Designing a minibinder against a Streptomyces MarR family transcriptional regulator

Target sequence: MTTTPLKPLGYYLKALDALISEDFARTLSAHELTRRDWQVLHSLALQGPLARPVLSGLLEPFWEPGARILDEVAGALIARGRLTADGDTLALTEAGRRTHAEVATLVDAGRARLMRGLTDDDYLRTVTVLDRMTANLTPGR

Starting binder: NKEELLKKLTKKEKKVFRKFASQFIYMYFGGMSPEVFKKIIKRYLKENGMSEELFEILLAFFV

Modelled complex:
Amino acid sequence: MTTTPLKPLGYYLKALDALISEDFARTLSAHELTRRDWQVLHSLALQGPLARPVLSGLLEPFWEPGARILDEVAGALIARGRLTADGDTLALTEAGRRTHAEVATLVDAGRARLMRGLTDDDYLRTVTVLDRMTANLTPGR
Amino acid sequence: NKEELLKKLTKKEKKVFRKFASQFIYMYFGGMSPEVFKKIIKRYLKENGMSEELFEILLAFFV
Repeated sequence: MTTTPLKPLGYYLKALDALISEDFARTLSAHELTRRDWQVLHSLALQGPLARPVLSGLLEPFWEPGARILDEVAGALIARGRLTADGDTLALTEAGRRTHAEVATLVDAGRARLMRGLTDDDYLRTVTVLDRMTANLTPGR
Repeated sequence: NKEELLKKLTKKEKKVFRKFASQFIYMYFGGMSPEVFKKIIKRYLKENGMSEELFEILLAFFV
């Protein structure tokens, strides 16, 4: 038996967005990483070594417009010993793999906390409903 | 050799690739697991009649 009645949809959307975002931001900040740093590390961890044009094509269209944003992020990570460059190819160093694994472990723990008492099918059903509601309210859809 | 895989995609397949690239960037921001993401990809491709080959390419890049 719950002690609080259910709230409107908008309450939960705002609360969850803030809680999920703040948890991830704390994890990244604790490792002195930006979101763009993480996206580079995670791409290389998942996909292995990548040529700069391939990595740029995967990430830069979704970053704020600006020239050489991948070069800045990669350069800083190289300077910190997290990446190495072999010609055009970027790869994680051993330290970069460890940093990625540490952050990934904390993110997975955060997801496990979010999903306590829930299943992957609950998540899928939830995002499916939210997708339809979003489409219903999007002009021209 | 991933550059070669991308070059072989049709115009329609490139649009789908970009949609999932956008979700990949947000995956950890929104609390989505790789297993759920894989299910979302598979459902979308099935609903849109898209090939198993495209599915394997999307897995190789994003899962």

All structures and binding outcomes here are computational estimates, and none has been measured.

Binder R18, in helix 2, grazes target F62, while binder loop residue M32 rests on target Y123. What happens with R18->F and M32->V?

Result: A large predicted loss, with no reliable pose. Neither substitution can be blamed separately.

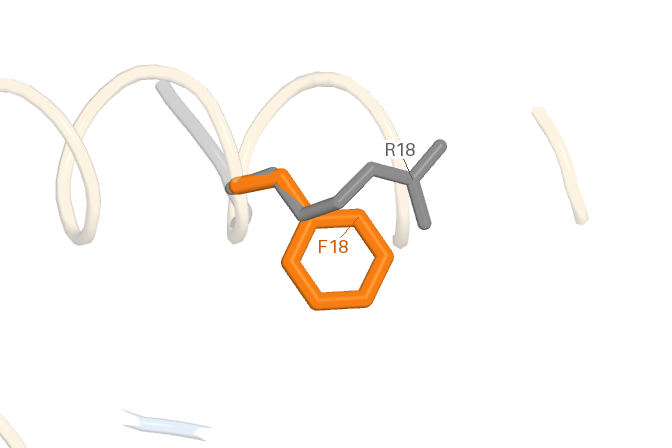
R18->F, with no target residue close enough to draw; close-ups show the old side chain gray, the new orange and target residues blue. Here and below, any dashes link polar atoms that lie close in one sampled model; the text follows the consensus of the predictions, so the two can differ.

Binder E3, in helix 1, touches target V54. In helix 2, S22 meets target F62, and F24 meets target H42 and L46; E35, in helix 3, brushes target D120. How do E3->R, S22->Q, F24->A and E35->S fare?

Result: Together they are predicted to be helpful and become the best design so far. Binder R3 and Q22 hydrogen-bond to the backbone of target Q47 and L58 respectively, and S35 to target D120, while A24 makes little contact. Longer donors and one less acid near D120 may help, but the credit is shared.

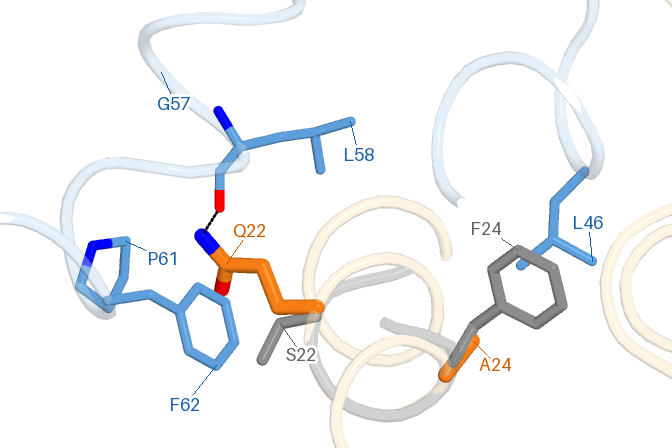
S22->Q and F24->A near target L46, L58, P61 and F62.

Binder A24 skims target H42 and L46, and V36, in helix 3, sits against target D120, Y123 and L124. Is there room for A24->K and V36->R?

Result: The predicted loss is large, and no dependable pose emerges. Either long, charged side chain might crowd the interface.

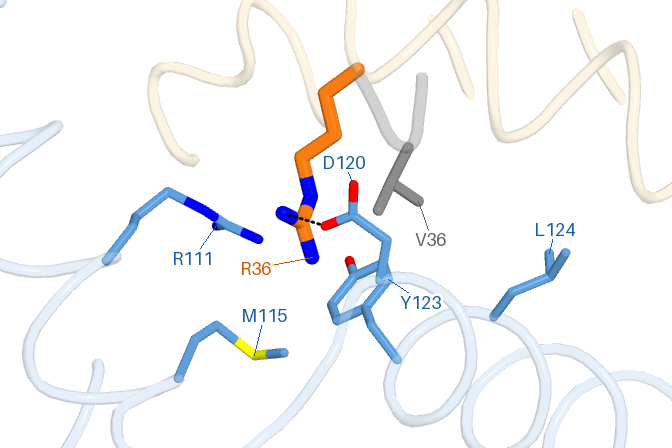
V36->R beside target D120, Y123 and L124.

The backbone of binder G30, ending helix 2, hydrogen-bonds to target Y123, and F61, in helix 4, leans on target Q47. What do G30->V and F61->L do?

Result: This mutant brings a large predicted loss. Binder V30 keeps the bond, but L61 only brushes target L46, and binder F17 also leaves target Q47. Lost aromatic packing or valine's branching could be responsible.

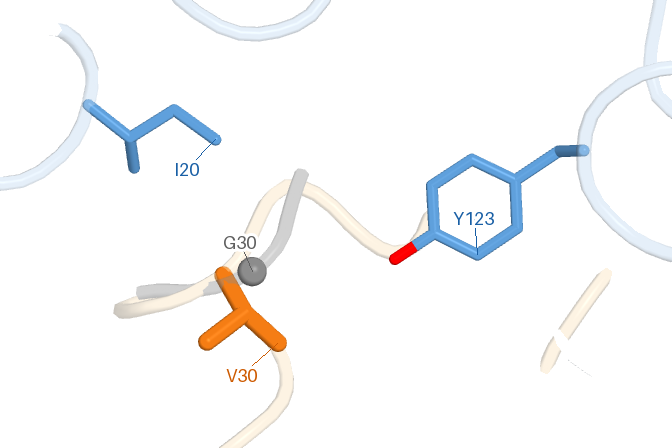
G30->V near target I20 and Y123.

Binder F17, in helix 2, shares target Q47 with binder F61. What about F17->Y with F61->Q?

Result: The pair is predicted to be very harmful. Binder Y17 finds no lasting contact, and Q61 scarcely reaches target L46. Added polarity may disturb this nonpolar patch of the binder.

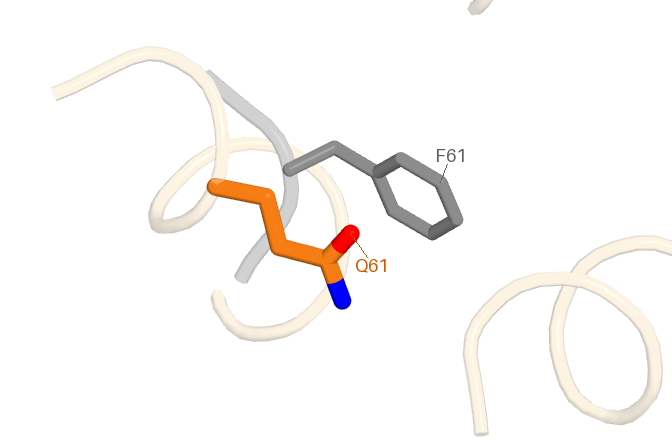
F61->Q, with no target residue close enough to draw.

Binder K2, in helix 1, hydrogen-bonds to target L46's backbone. In helix 2, Y28 touches target W38, H42 and V107, and F29 touches target F24, R35, W38 and Q39; loop residue S33 grazes target R111 and D120. What follows from K2->A, Y28->S, F29->Y and S33->N?

Result: The set is predicted to be harmless, but is not kept. Binder A2 loses contact, S28 meets target F24, Y29 shifts toward target D23 and V107, and N33 hydrogen-bonds to target D120. New contacts may offset those lost.

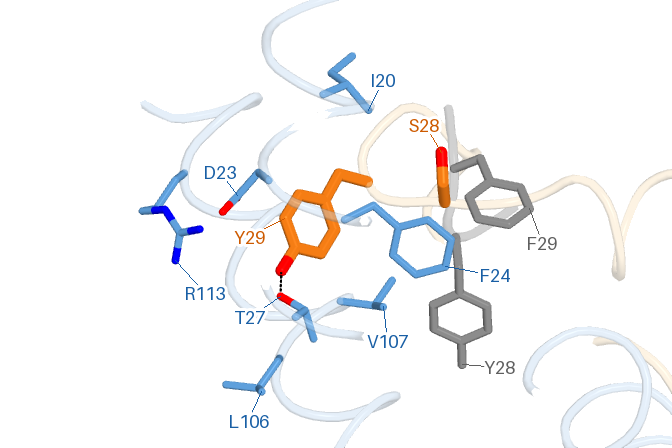
F29->Y and Y28->S near target D23, F24 and V107.

Binder Y28 still lies on target W38, H42 and V107, and V36 on target D120, Y123 and L124. How do Y28->F and V36->K compare?

Result: A large predicted loss, without a trustworthy pose. Both mutants with a long cation at binder position 36 fare badly, suggesting a preference for compact, nonpolar packing, though neither isolates it.

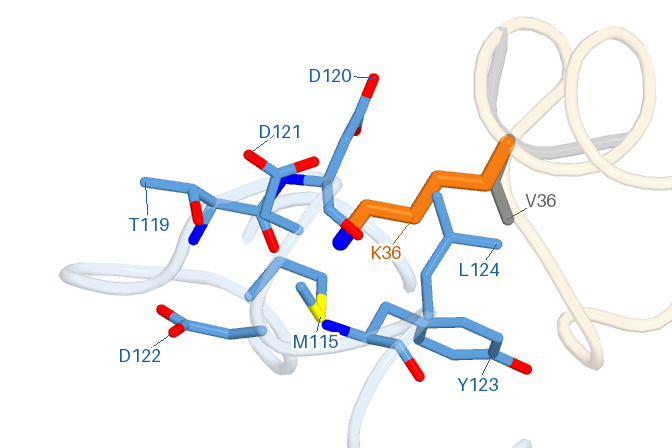
V36->K beside target D120, Y123 and L124.

Can methionine stand in for binder F17's ring against target Q47, as F17->M alone?

Result: It is predicted to be harmful. Binder M17 holds no stable contact, and binder V36 and K39 slip off target L124. The ring's shape probably matters beyond its greasiness.

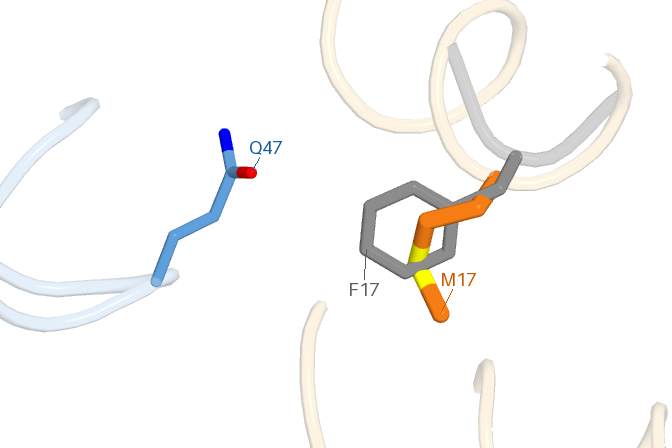
F17->M beside target Q47.

Binder K2 hydrogen-bonds to target L46's backbone, and binder G30's backbone to target Y123. What comes of K2->R and G30->S?

Result: Predicted binding is about unchanged, and neither is kept. Both bonds persist, plausibly because arginine is also a long donor and serine is small.

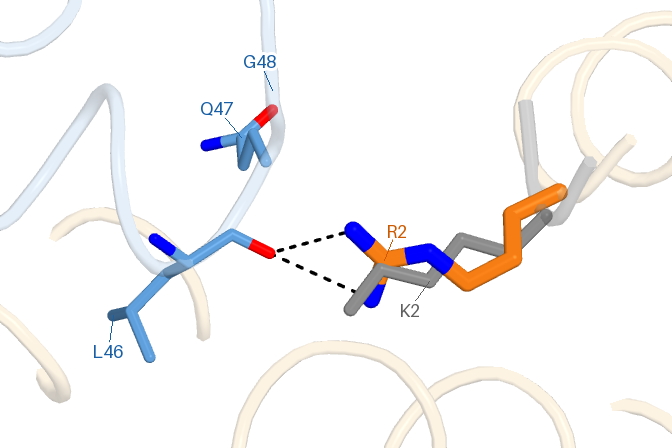
K2->R near target L46, Q47 and G48.

With binder F17 resting on target Q47 from within helix 2, what does F17->P do?

Result: The predicted loss is large. Binder P17 makes no sustained contact, and binder R18 loses its hydrogen bond to target G57's backbone. Proline removes the ring and probably distorts the helix too.

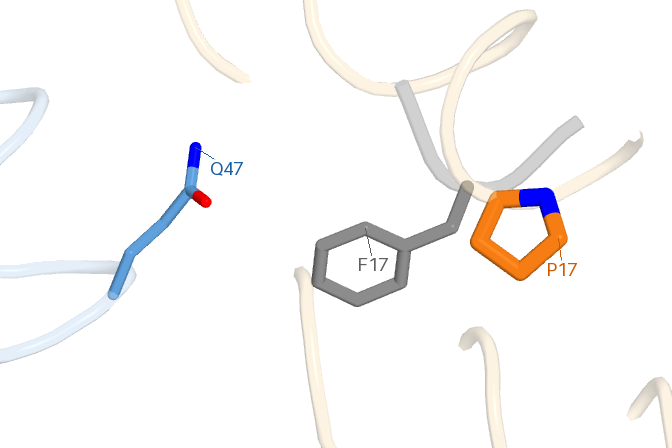
F17->P beside target Q47.

Binder R3 hydrogen-bonds to target Q47's backbone. Does R3->Y change anything?

Result: It is predicted to be harmless and is not adopted. Binder Y3 makes a similar bond and lies against target Q47 and G48, so positive charge seems dispensable here.

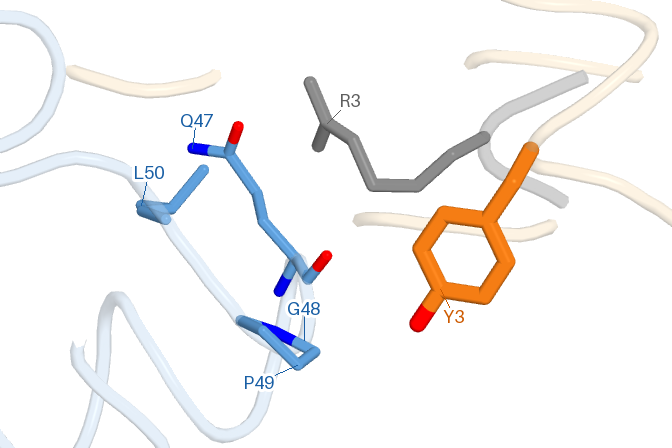
R3->Y beside target Q47, G48 and P49.

Binder Y26, in helix 2, rests on target F62. What happens when Y26->E swaps the ring for an acid?

Result: A predicted gain makes this the best design so far. Binder E26 still touches target F62, and adds a salt bridge with target R35 and a hydrogen bond to target Q39. A carboxylate likely complements these polar neighbours better.

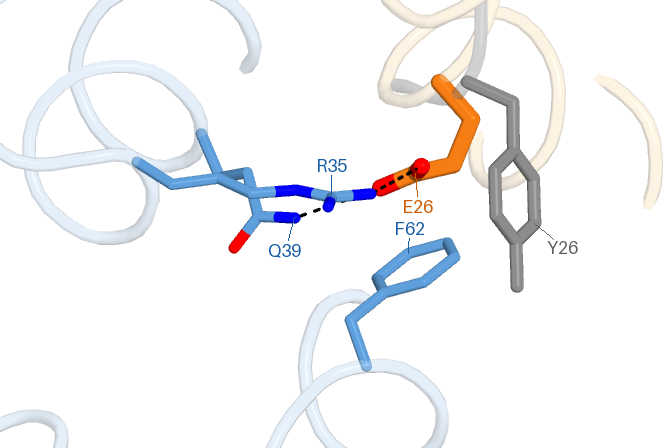
Y26->E with target R35, Q39 and F62.

Binder I25, in helix 2, nestles against target Q39, L58 and F62. Does the methyl group removed by I25->V matter?

Result: The prediction hardly moves, so isoleucine stays. Binder V25 keeps those partners and also meets target L59; a smaller branched side chain apparently suffices.

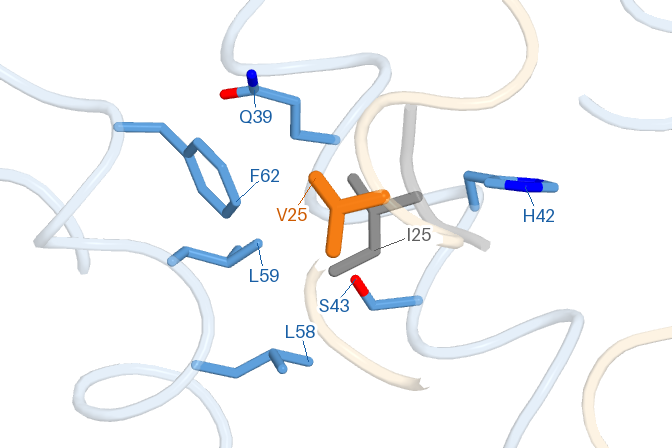
I25->V among target Q39, L58, L59 and F62.

Besides I25's patch, binder S33 touches target R111 and hydrogen-bonds to target D120. In helix 3, K39 lies on target L124, and R43 hydrogen-bonds to target T128. What of I25->A, S33->Q, K39->W and R43->V?

Result: They are predicted to be very harmful, leaving no credible pose. Alanine may underfill the patch and valine's side chain cannot hydrogen-bond, but the causes are inseparable.

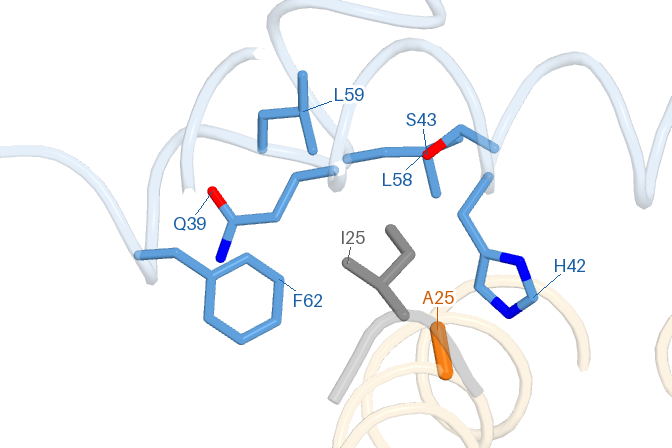
I25->A among target Q39, L58, L59 and F62.

Binder Y28 now touches target H42 and V107, and F29 touches target S21, F24 and R35. How do Y28->S and F29->E fare?

Result: The pair gives a predicted gain and becomes the best design so far. Binder S28 hydrogen-bonds to target W38, while E29 forms a salt bridge with target R35 and a hydrogen bond with target Q39. Binder G30 loses its bond to target Y123. Charge pairing again seems useful, although E29 is not tested alone.

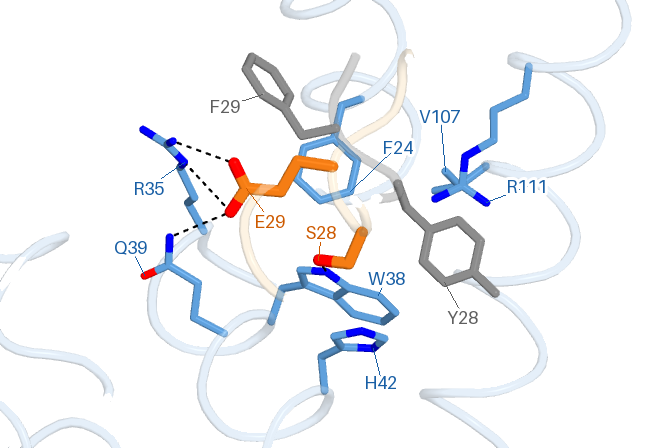
F29->E and Y28->S near target F24, R35, W38 and Q39.

The backbone of binder M27, in helix 2, hydrogen-bonds to target R111, while G30 only skims target I20, V107 and R111. What do M27->A and G30->S bring?

Result: They are predicted to be helpful, giving a new best design so far. Binder A27 has no regular target contact, but S30's backbone restores the bond to target Y123. Serine brought no gain in the earlier mutant, where that bond already existed, so context or A27 may explain the difference.

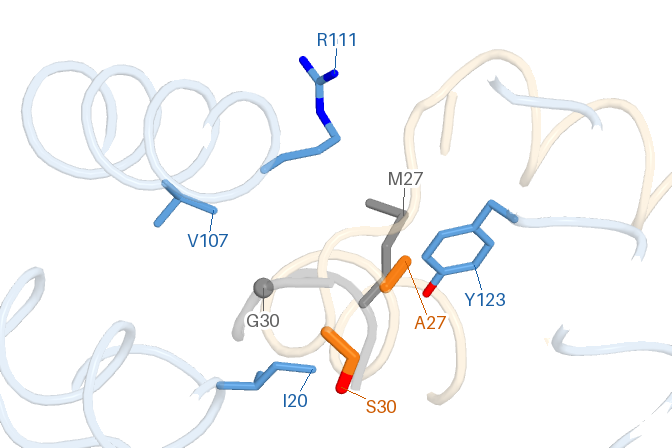
G30->S and M27->A near target I20, V107, R111 and Y123.

Binder loop residue G31 lightly touches target R111, L114, M115 and Y123, and S35 grazes target D120. What happens with G31->N and S35->R?

Result: The mutant is predicted to be harmless, and is set aside. Binder N31 settles against target R111 and L114, and R35 forms a salt bridge with target D120. These contacts do not explain the unchanged outcome.

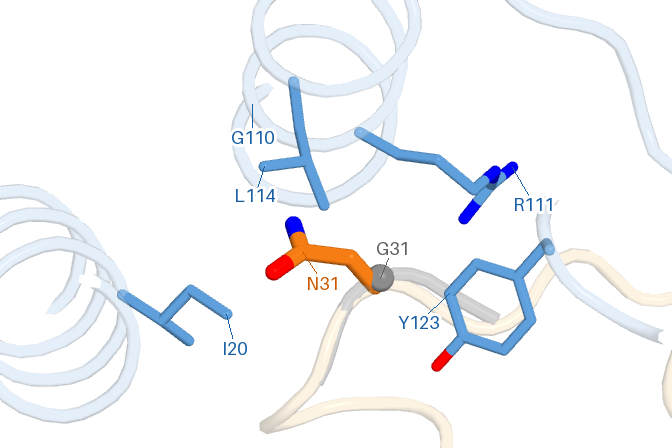
G31->N near target R111, L114 and Y123.

Binder F17 rests on target Q47, R18 hydrogen-bonds to target G57's backbone, helix 2 neighbour A21 touches target L58, and G31 lies near target L114. What about F17->Q, R18->K, A21->L and G31->K?

Result: A large predicted loss. Binder K31 gains a salt bridge with target D23 and L21 reaches target Q47, but Q17 hardly touches Q47 and K18 lies on target L58 without the bond to G57. Losing phenylalanine is a likely contributor, given the single substitutions at that position.

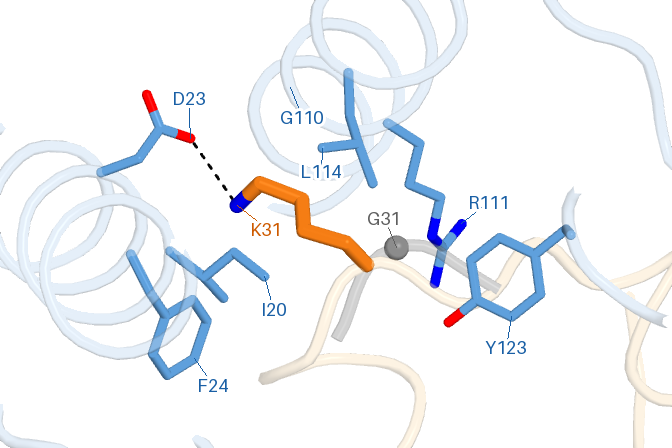
G31->K near target I20, D23, R111 and L114.

The best design overall, a large predicted gain over the start, carries E3->R, S22->Q, F24->A, Y26->E, M27->A, Y28->S, F29->E, G30->S and E35->S.

Final binder: NKRELLKKLTKKEKKVFRKFAQQAIEASESGMSPSVFKKIIKRYLKENGMSEELFEILLAFFV

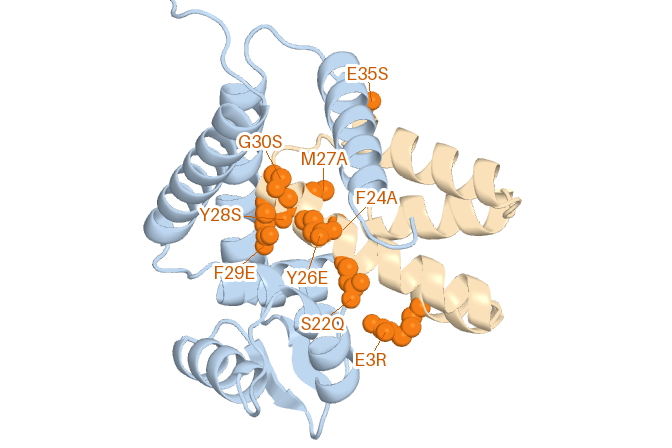
The final complex, with the target pale blue, the binder pale orange and changed side chains as orange spheres.

The predictions favor phenylalanine at binder position 17 and, less certainly, 61, both against target Q47. They favor isoleucine or valine at 25 against target F62, and compact, nonpolar V36 against target Y123 and L124, with binder I40 alongside.

Around target R35 and Q39, they favor acids at binder positions 26 and 29; in the final model E29 holds the salt bridge while E26 rests on target F62. Binder R3, R18 and Q22 supply hydrogen bonds to the target backbone, and R43 one to target T128. Small serines suit binder positions 28, 30 and 33, near target W38, Y123 and D120 respectively.

The predictions argue most clearly against replacing binder F17 and, on evidence from combined substitutions only, against replacing F61 or putting a long cation at position 36.